# Minibinder mutations against DnaK suppressor protein

The target was the DnaK suppressor protein from Actinomycetes.

Target sequence, possibly a single domain: MRPCGVEARLVVMEHHPSAPLLDERRRALLDELARVDGELRTVREAKTDGTDDDEHDPEGATMSTQWSHATGLRSAVVLQLEEVDGALARIAAGTYGTCTRCGRPISAGRLEARPSAPLCIDCARGTTG

Starting minibinder: NPDPNDENSPEYRYIKRIARERERMKRYFKRKIEEAEKRGASLDELLFLRLMAPLTEQYFLNLI

This is the structural model for those sequences.
């Protein structure tokens, strides 16, 4: 009996040489996301318990800076996580290593350095052949 | 079309150089965060260092 589509994709994922690297990266990004989400809750609770958001108040400016750094960190982590998840999905679909814009192969050097890369270098730089 | 296994091409060598710089910067920020944690740095300083790491990584990823 042949495995269904989900099981066949999981088998491809388990044997693909880039999957362990991407999985490790994904776990690290999820850990960071959970950590920064906890820190955002802490910063938000401190702002709610304190005075109103008065940007002229030095205490409020300090909390505003913490909020800005935490939201920026979260955004950066989410962007990297989205790229990694996309690469894992392409492994599961059997399309990993193919540029998602033009369909040409992504060079081995590029994938070695950036295993999550969705585009060949030409498409990433806005050049089309 | 380019040979994806050509380790002597200028593009391959460039990509490897950028990847090494990315790894160096990852170790740098890991060290800076660890040092700041040991001395009990403020939440703001720790968040700033943790933000700078992925921003720096994205800079290098955009080069390759």
């Amino acid at each position: 009996m042949r495995p269904c589509g989900v099981e066949a994709r999981l088998v491809v994922m388990e044997h693909h040489p880039s999957a362990p690297l991407l999985d490790e990266r994904r776990r690290a990004l999820l850990d960071e996301l959970a950590r920064v989400d906890g820190e955002l809750r802490t910063v938000r609770e401190a702002k709610t318990d304190g005075t109103d958001d008065d940007e002229h108040d030095p205490e409020g400016a300090t909390m505003s800076t913490q909020w800005s750094h935490a939201t920026g960190l979260r955004s950066a982590v989410v962007l990297q996580l989205e790229e990694v998840d996309g690469a894992l999905a392409r492994i599961a679909a059997g399309t990993y290593g193919t540029c998602t814009r033009c369909g040409r192969p992504i060079s081995a050097g590029r994938l070695e350095a950036r295993p999550s890369a969705p585009l060949c270098i030409d498409c990433a730089r806005g050049t089309t052949g | 079309n380019p040979d994806p296994n050509d380790e002597n091409s200028p593009e391959y060598r460039y990509i490897k150089r950028i990847a090494r710089e990315r790894e160096r910067m990852k170790r740098y920020f890991k060290r800076k965060i660890e040092e700041a944690e040991k001395r009990g740095a403020s939440l703001d300083e720790l968040l700033f260092l943790r933000l700078m790491a992925p921003l720096t990584e994205q800079y290098f990823l955009n080069l390759i």

All structures and binding outcomes described here were computed, and none was measured.

## E57R

E57R, in the binder's second helix, came out far behind the starting design in the prediction. E57 had formed a salt bridge with target R25, and the variant could not be placed reliably on the target. Arginine probably turned an attraction into a repulsion. The starting design remained the incumbent.

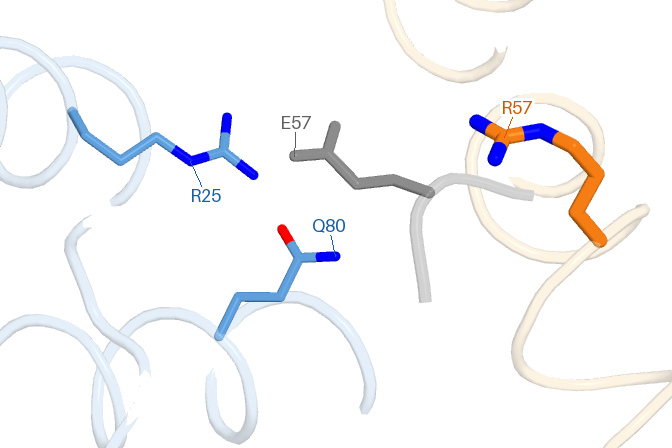
E57R overlaid on the incumbent's pose near target R25 and Q80, with the old side chain gray, the new one orange and target residues blue. Here and below, any dashes link polar atoms that lie close in one sampled model; some don't hold up in repeat predictions, and the text doesn't count them.

## R50Q

With R50Q, also in helix 2, the modelled interaction got much weaker. R50 had formed salt bridges with target E32 and E39 and rested against L73 and the like-charged R35. The variant had no well-defined binding mode, suggesting that neutral glutamine could not replace the charge pairing.

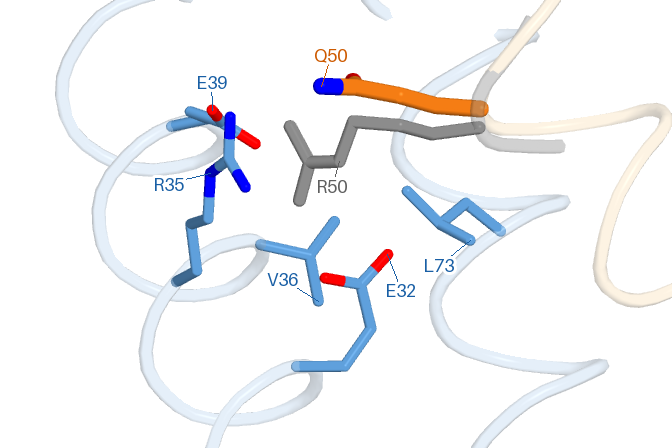
R50Q superimposed on the incumbent, with target E32, R35, V36, E39 and L73.

## D44M/L47Y

The helix 2 pair D44M/L47Y fell far behind in the prediction. D44 had touched target Q66 and hydrogen-bonded to H69, while binder L47 lay against target Q66 and A70. No dependable complex emerged. Either the loss of a polar partner or crowding by tyrosine could have been responsible.

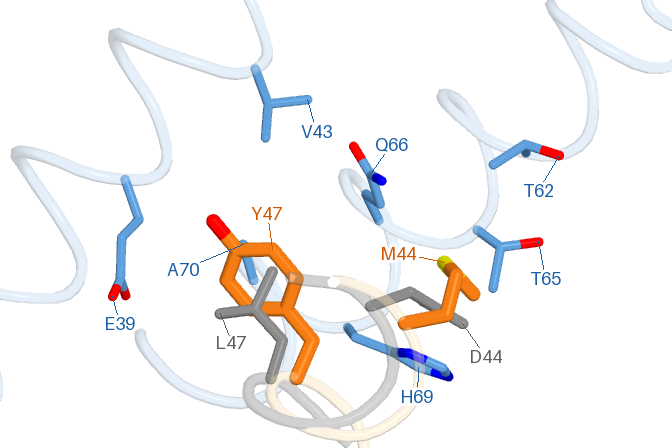
D44M/L47Y overlaid on the incumbent, with target E39, V43, T62, T65, Q66, H69 and A70.

## R50E

Reversing a charge with R50E made the modelled interaction far weaker. The binder's placement became uncertain. Glutamate might have suited target R35, but it would also have faced the arginine's former partners, E32 and E39. Together with R50Q, this suggested that the acidic pair set the preference here.

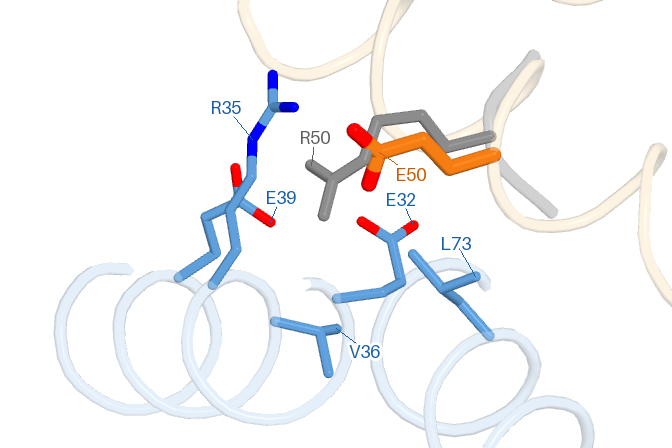
R50E in the incumbent's pose, beside target E32, R35, V36, E39 and L73.

## F48W

F48W came out behind the incumbent in the prediction. Both rings lay against target H69 from helix 2, so the contacts did not explain the loss.

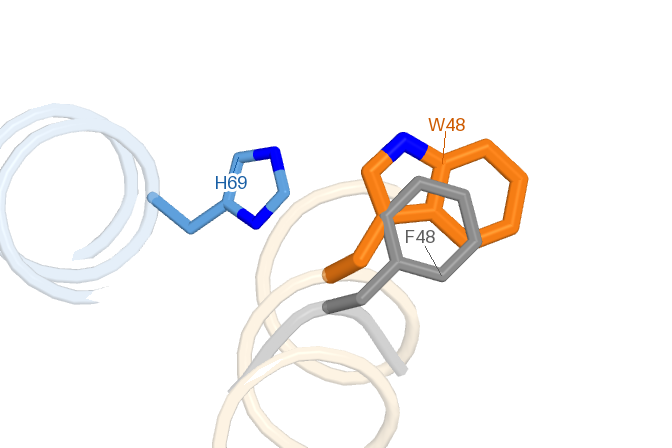
F48W beside target H69.

## I15V

The modelled interaction weakened with I15V, in helix 1. Isoleucine had rested against target R110, whereas valine met G109. The shorter side chain may have buried less surface against glycine than isoleucine had against arginine.

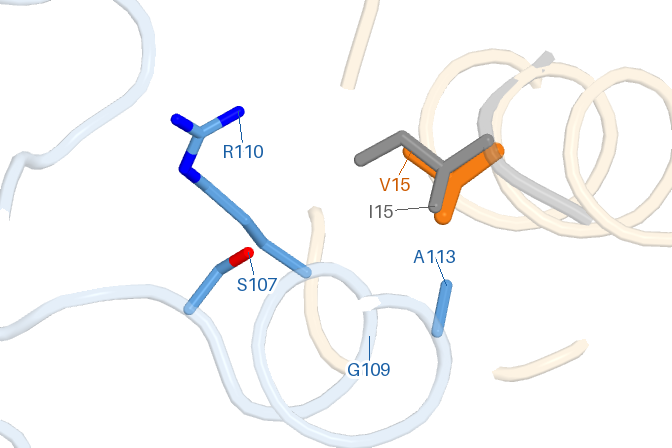
I15V with target S107, G109, R110 and A113.

## A41G/D44N

The prediction put A41G/D44N behind the incumbent. Binder position 41, in a loop, had no lasting target contact in either form. N44 kept the hydrogen bond to target H69 and the contact with Q66, and added T65. The cost may instead have come from the lost charge or a more flexible loop, which this variant could not separate.

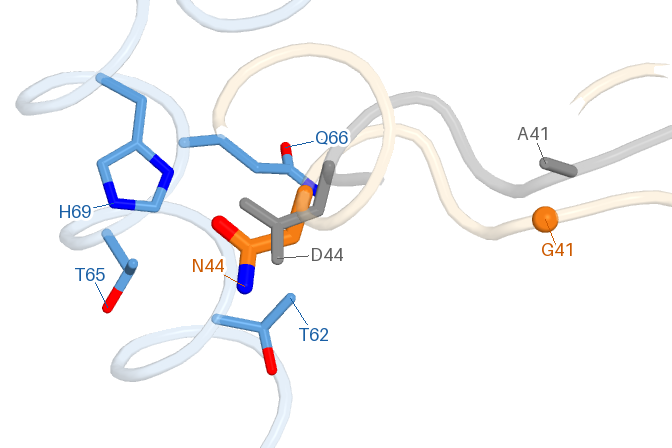
A41G/D44N with target T62, T65, Q66 and H69.

## Y14E/L51D

Y14E/L51D left the modelled interaction much weaker. Y14, in helix 1, had only grazed target R125, while L51, in helix 2, had nestled against target H69, G72 and L73. The variant found no convincing placement. Burying aspartate in place of leucine was a plausible cause, although Y14E may have contributed.

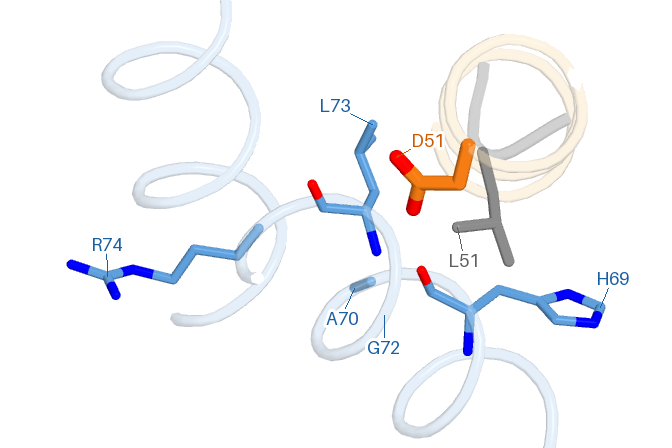
L51D overlaid on the incumbent, with target H69, A70, G72, L73 and R74.

## L47P

L47P finished far behind in the prediction. Leucine had covered target Q66 and A70, and the variant could not be positioned with any certainty. Proline lacks a backbone amide hydrogen, so it probably disturbed helix 2 as well as removing packing surface.

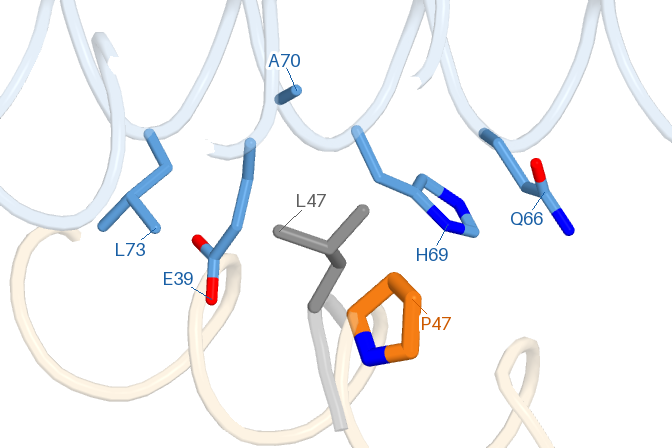
L47P superimposed on the incumbent, with target E39, Q66, H69, A70 and L73.

## E57W

With E57W, the modelled interaction weakened sharply. Tryptophan could not reproduce the salt bridge to target R25, and no reliable arrangement was found. Since a neutral residue also fared badly, repulsion alone seemed insufficient to explain this position: the missing acid or added bulk probably mattered.

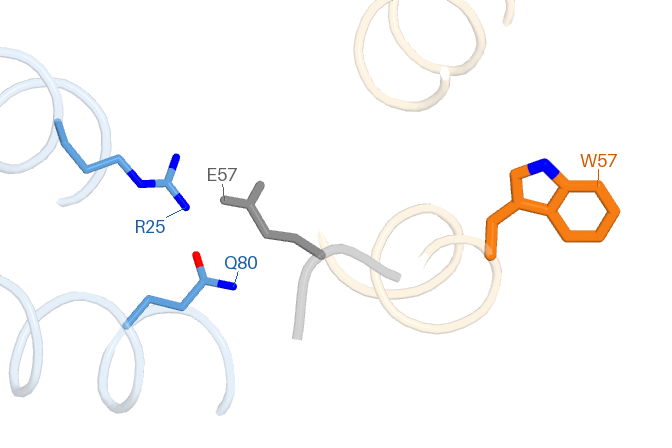
E57W in the incumbent's pose, near target R25 and Q80.

## D6S

D6S came out ahead in the prediction and became the incumbent. Neither residue at this position in the binder's N-terminal loop held a contact with the target, so the gain had no evident explanation at the interface.

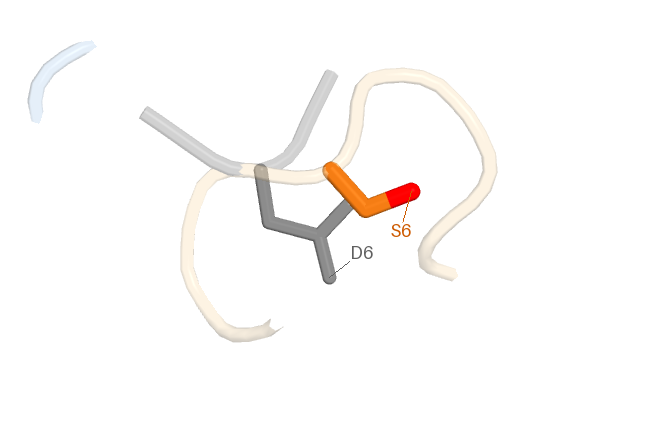
D6S, with no target residue near enough to draw.

## L51R

Added to the D6S incumbent, L51R made the modelled interaction much weaker. Arginine still lay against target H69, G72 and L73, and hydrogen-bonded to the S68 backbone. Nearby, binder D44 traded its hydrogen bond to target H69 for one to Q66 and lost touch with T65. As with the variant carrying L51D, the likely lesson was that this closely packed site accommodated charge poorly.

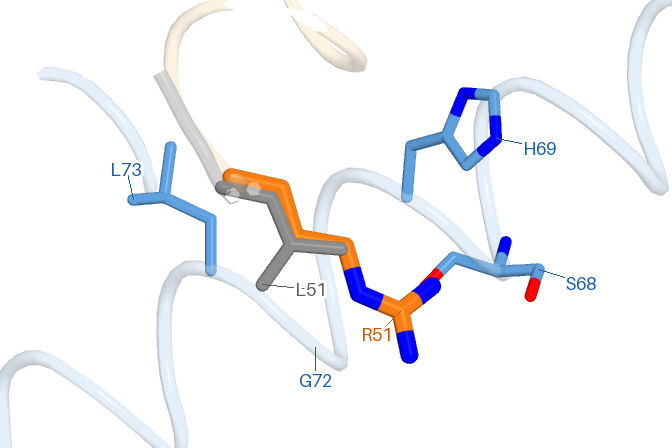
L51R with target S68, H69, G72 and L73.

## K26Q/E57D

The modelled interaction got stronger with K26Q/E57D, and both mutations joined D6S in the incumbent. Position 26, in helix 1, had no persistent target contact before or after. D57 only brushed target R25 and Q80, where glutamate had formed a salt bridge with R25. These contacts did not account for the gain, and neither mutation could be credited alone. Unlike arginine and tryptophan, however, aspartate preserved the negative charge.

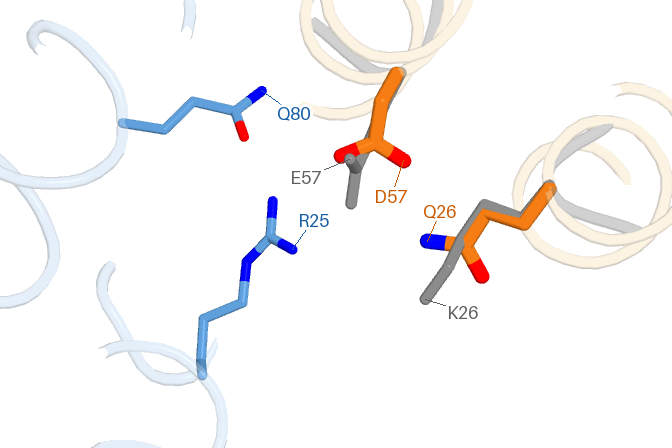
K26Q/E57D with target R25 and Q80.

## A19L/R22H

A19L/R22H, in helix 1, landed far behind in the prediction. Both original residues had made only glancing contact with target A113 in the incumbent. L19 now pressed against it, and H22 grazed target R114. Elsewhere, binder Y12, L43 and D44 lost contact with target G109, Q66 and T65, respectively. The pair may have shifted how both helices sat.

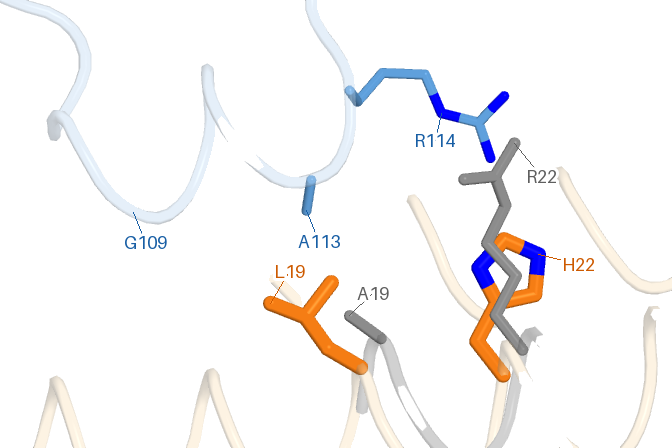
A19L/R22H with target G109, A113 and R114.

## P54V

P54V strengthened the modelled interaction and was carried forward. Proline had touched target A76 and made a backbone hydrogen bond to Q80. Valine kept A76 and also reached L73, while binder Q58 picked up a hydrogen bond to target Q80. Binder L43 lost contact with target Q66. Broader hydrophobic packing, and perhaps a more regular helix 2 without proline, could explain the gain.

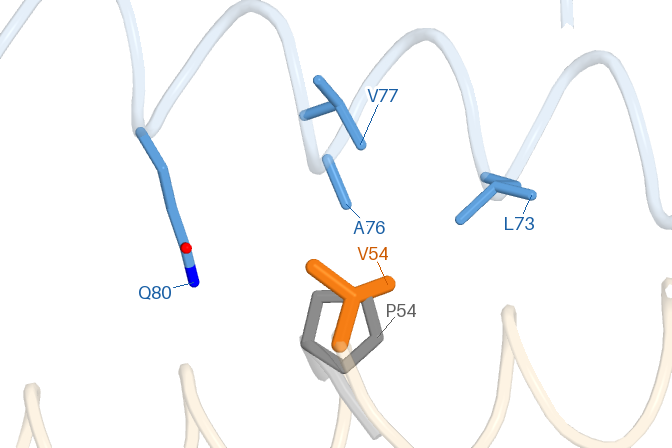
P54V with target L73, A76, V77 and Q80.

## E37R/L47N

E37R/L47N came out behind the new incumbent in the prediction. In helix 1, R37 gave up the salt bridge to target R35. N47 exchanged packing against target Q66 and A70 for contact with L73 and a hydrogen bond to E39. Binder R50 lost its bridge to target E32, and binder V54 its contact with target L73, although binder I64 gained target R114. The new contacts apparently did not make up for the losses, and the blame could not be divided between the mutations.

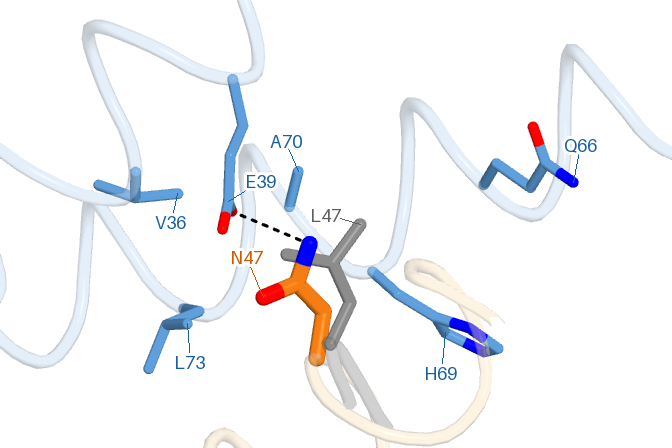
L47N with target V36, E39, Q66, H69, A70 and L73.

## P2D

P2D came out about level in the prediction and was not kept. Neither residue engaged the target from the N-terminal loop, consistent with a position of little importance to the interface.

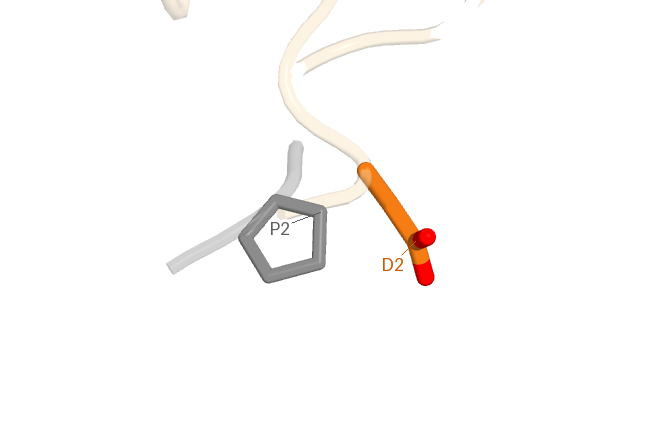
P2D, with no target residue within drawing range.

## D6S/K26Q/P54V/E57D

The best design carried D6S/K26Q/P54V/E57D and came out far ahead of the start in the prediction, with a confidently modelled interface. In this complex, binder D57 did form a salt bridge with target R25.

Final sequence: NPDPNSENSPEYRYIKRIARERERMQRYFKRKIEEAEKRGASLDELLFLRLMAVLTDQYFLNLI

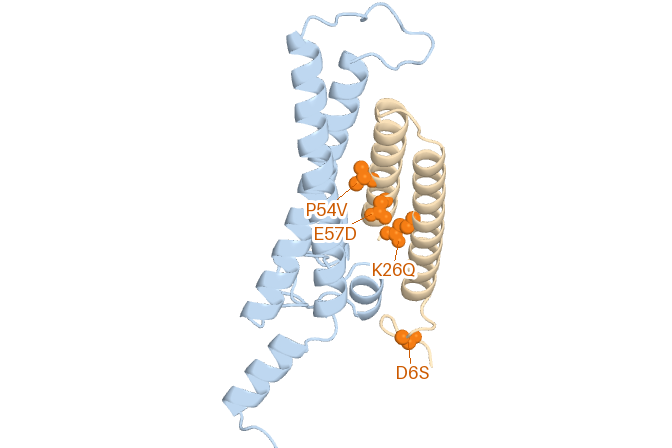
The final complex, with the target pale blue, the binder pale orange and side chains that differ from the start as orange spheres.

## What the target wanted from a binder

The predictions favored a second helix with a hydrophobic center and matched charges around it. Binder L47, L51 and V54 supplied aliphatic packing along the target helix from Q66 to A76. Position 50 did best as arginine, facing target E32 and E39, and position 57 as an acid near target R25. Binder D44 and F48 met target H69, with phenylalanine preferred to tryptophan.

On helix 1, isoleucine was favored over valine at position 15, against target R110. Binder K16 and E37 paired with target E112 and R35, and the binder's C-terminal residues made backbone hydrogen bonds with target R110, R114 and R125, although none of these polar contacts was tested in isolation.

The predictions disfavored removing or reversing the charges at 50 and 57, placing a charge at 51, and putting proline at 47. The pairs D44M/L47Y, A41G/D44N, A19L/R22H and E37R/L47N also lost ground. New hydrogen bonds did not rescue variants that put polar side chains in place of the central leucines.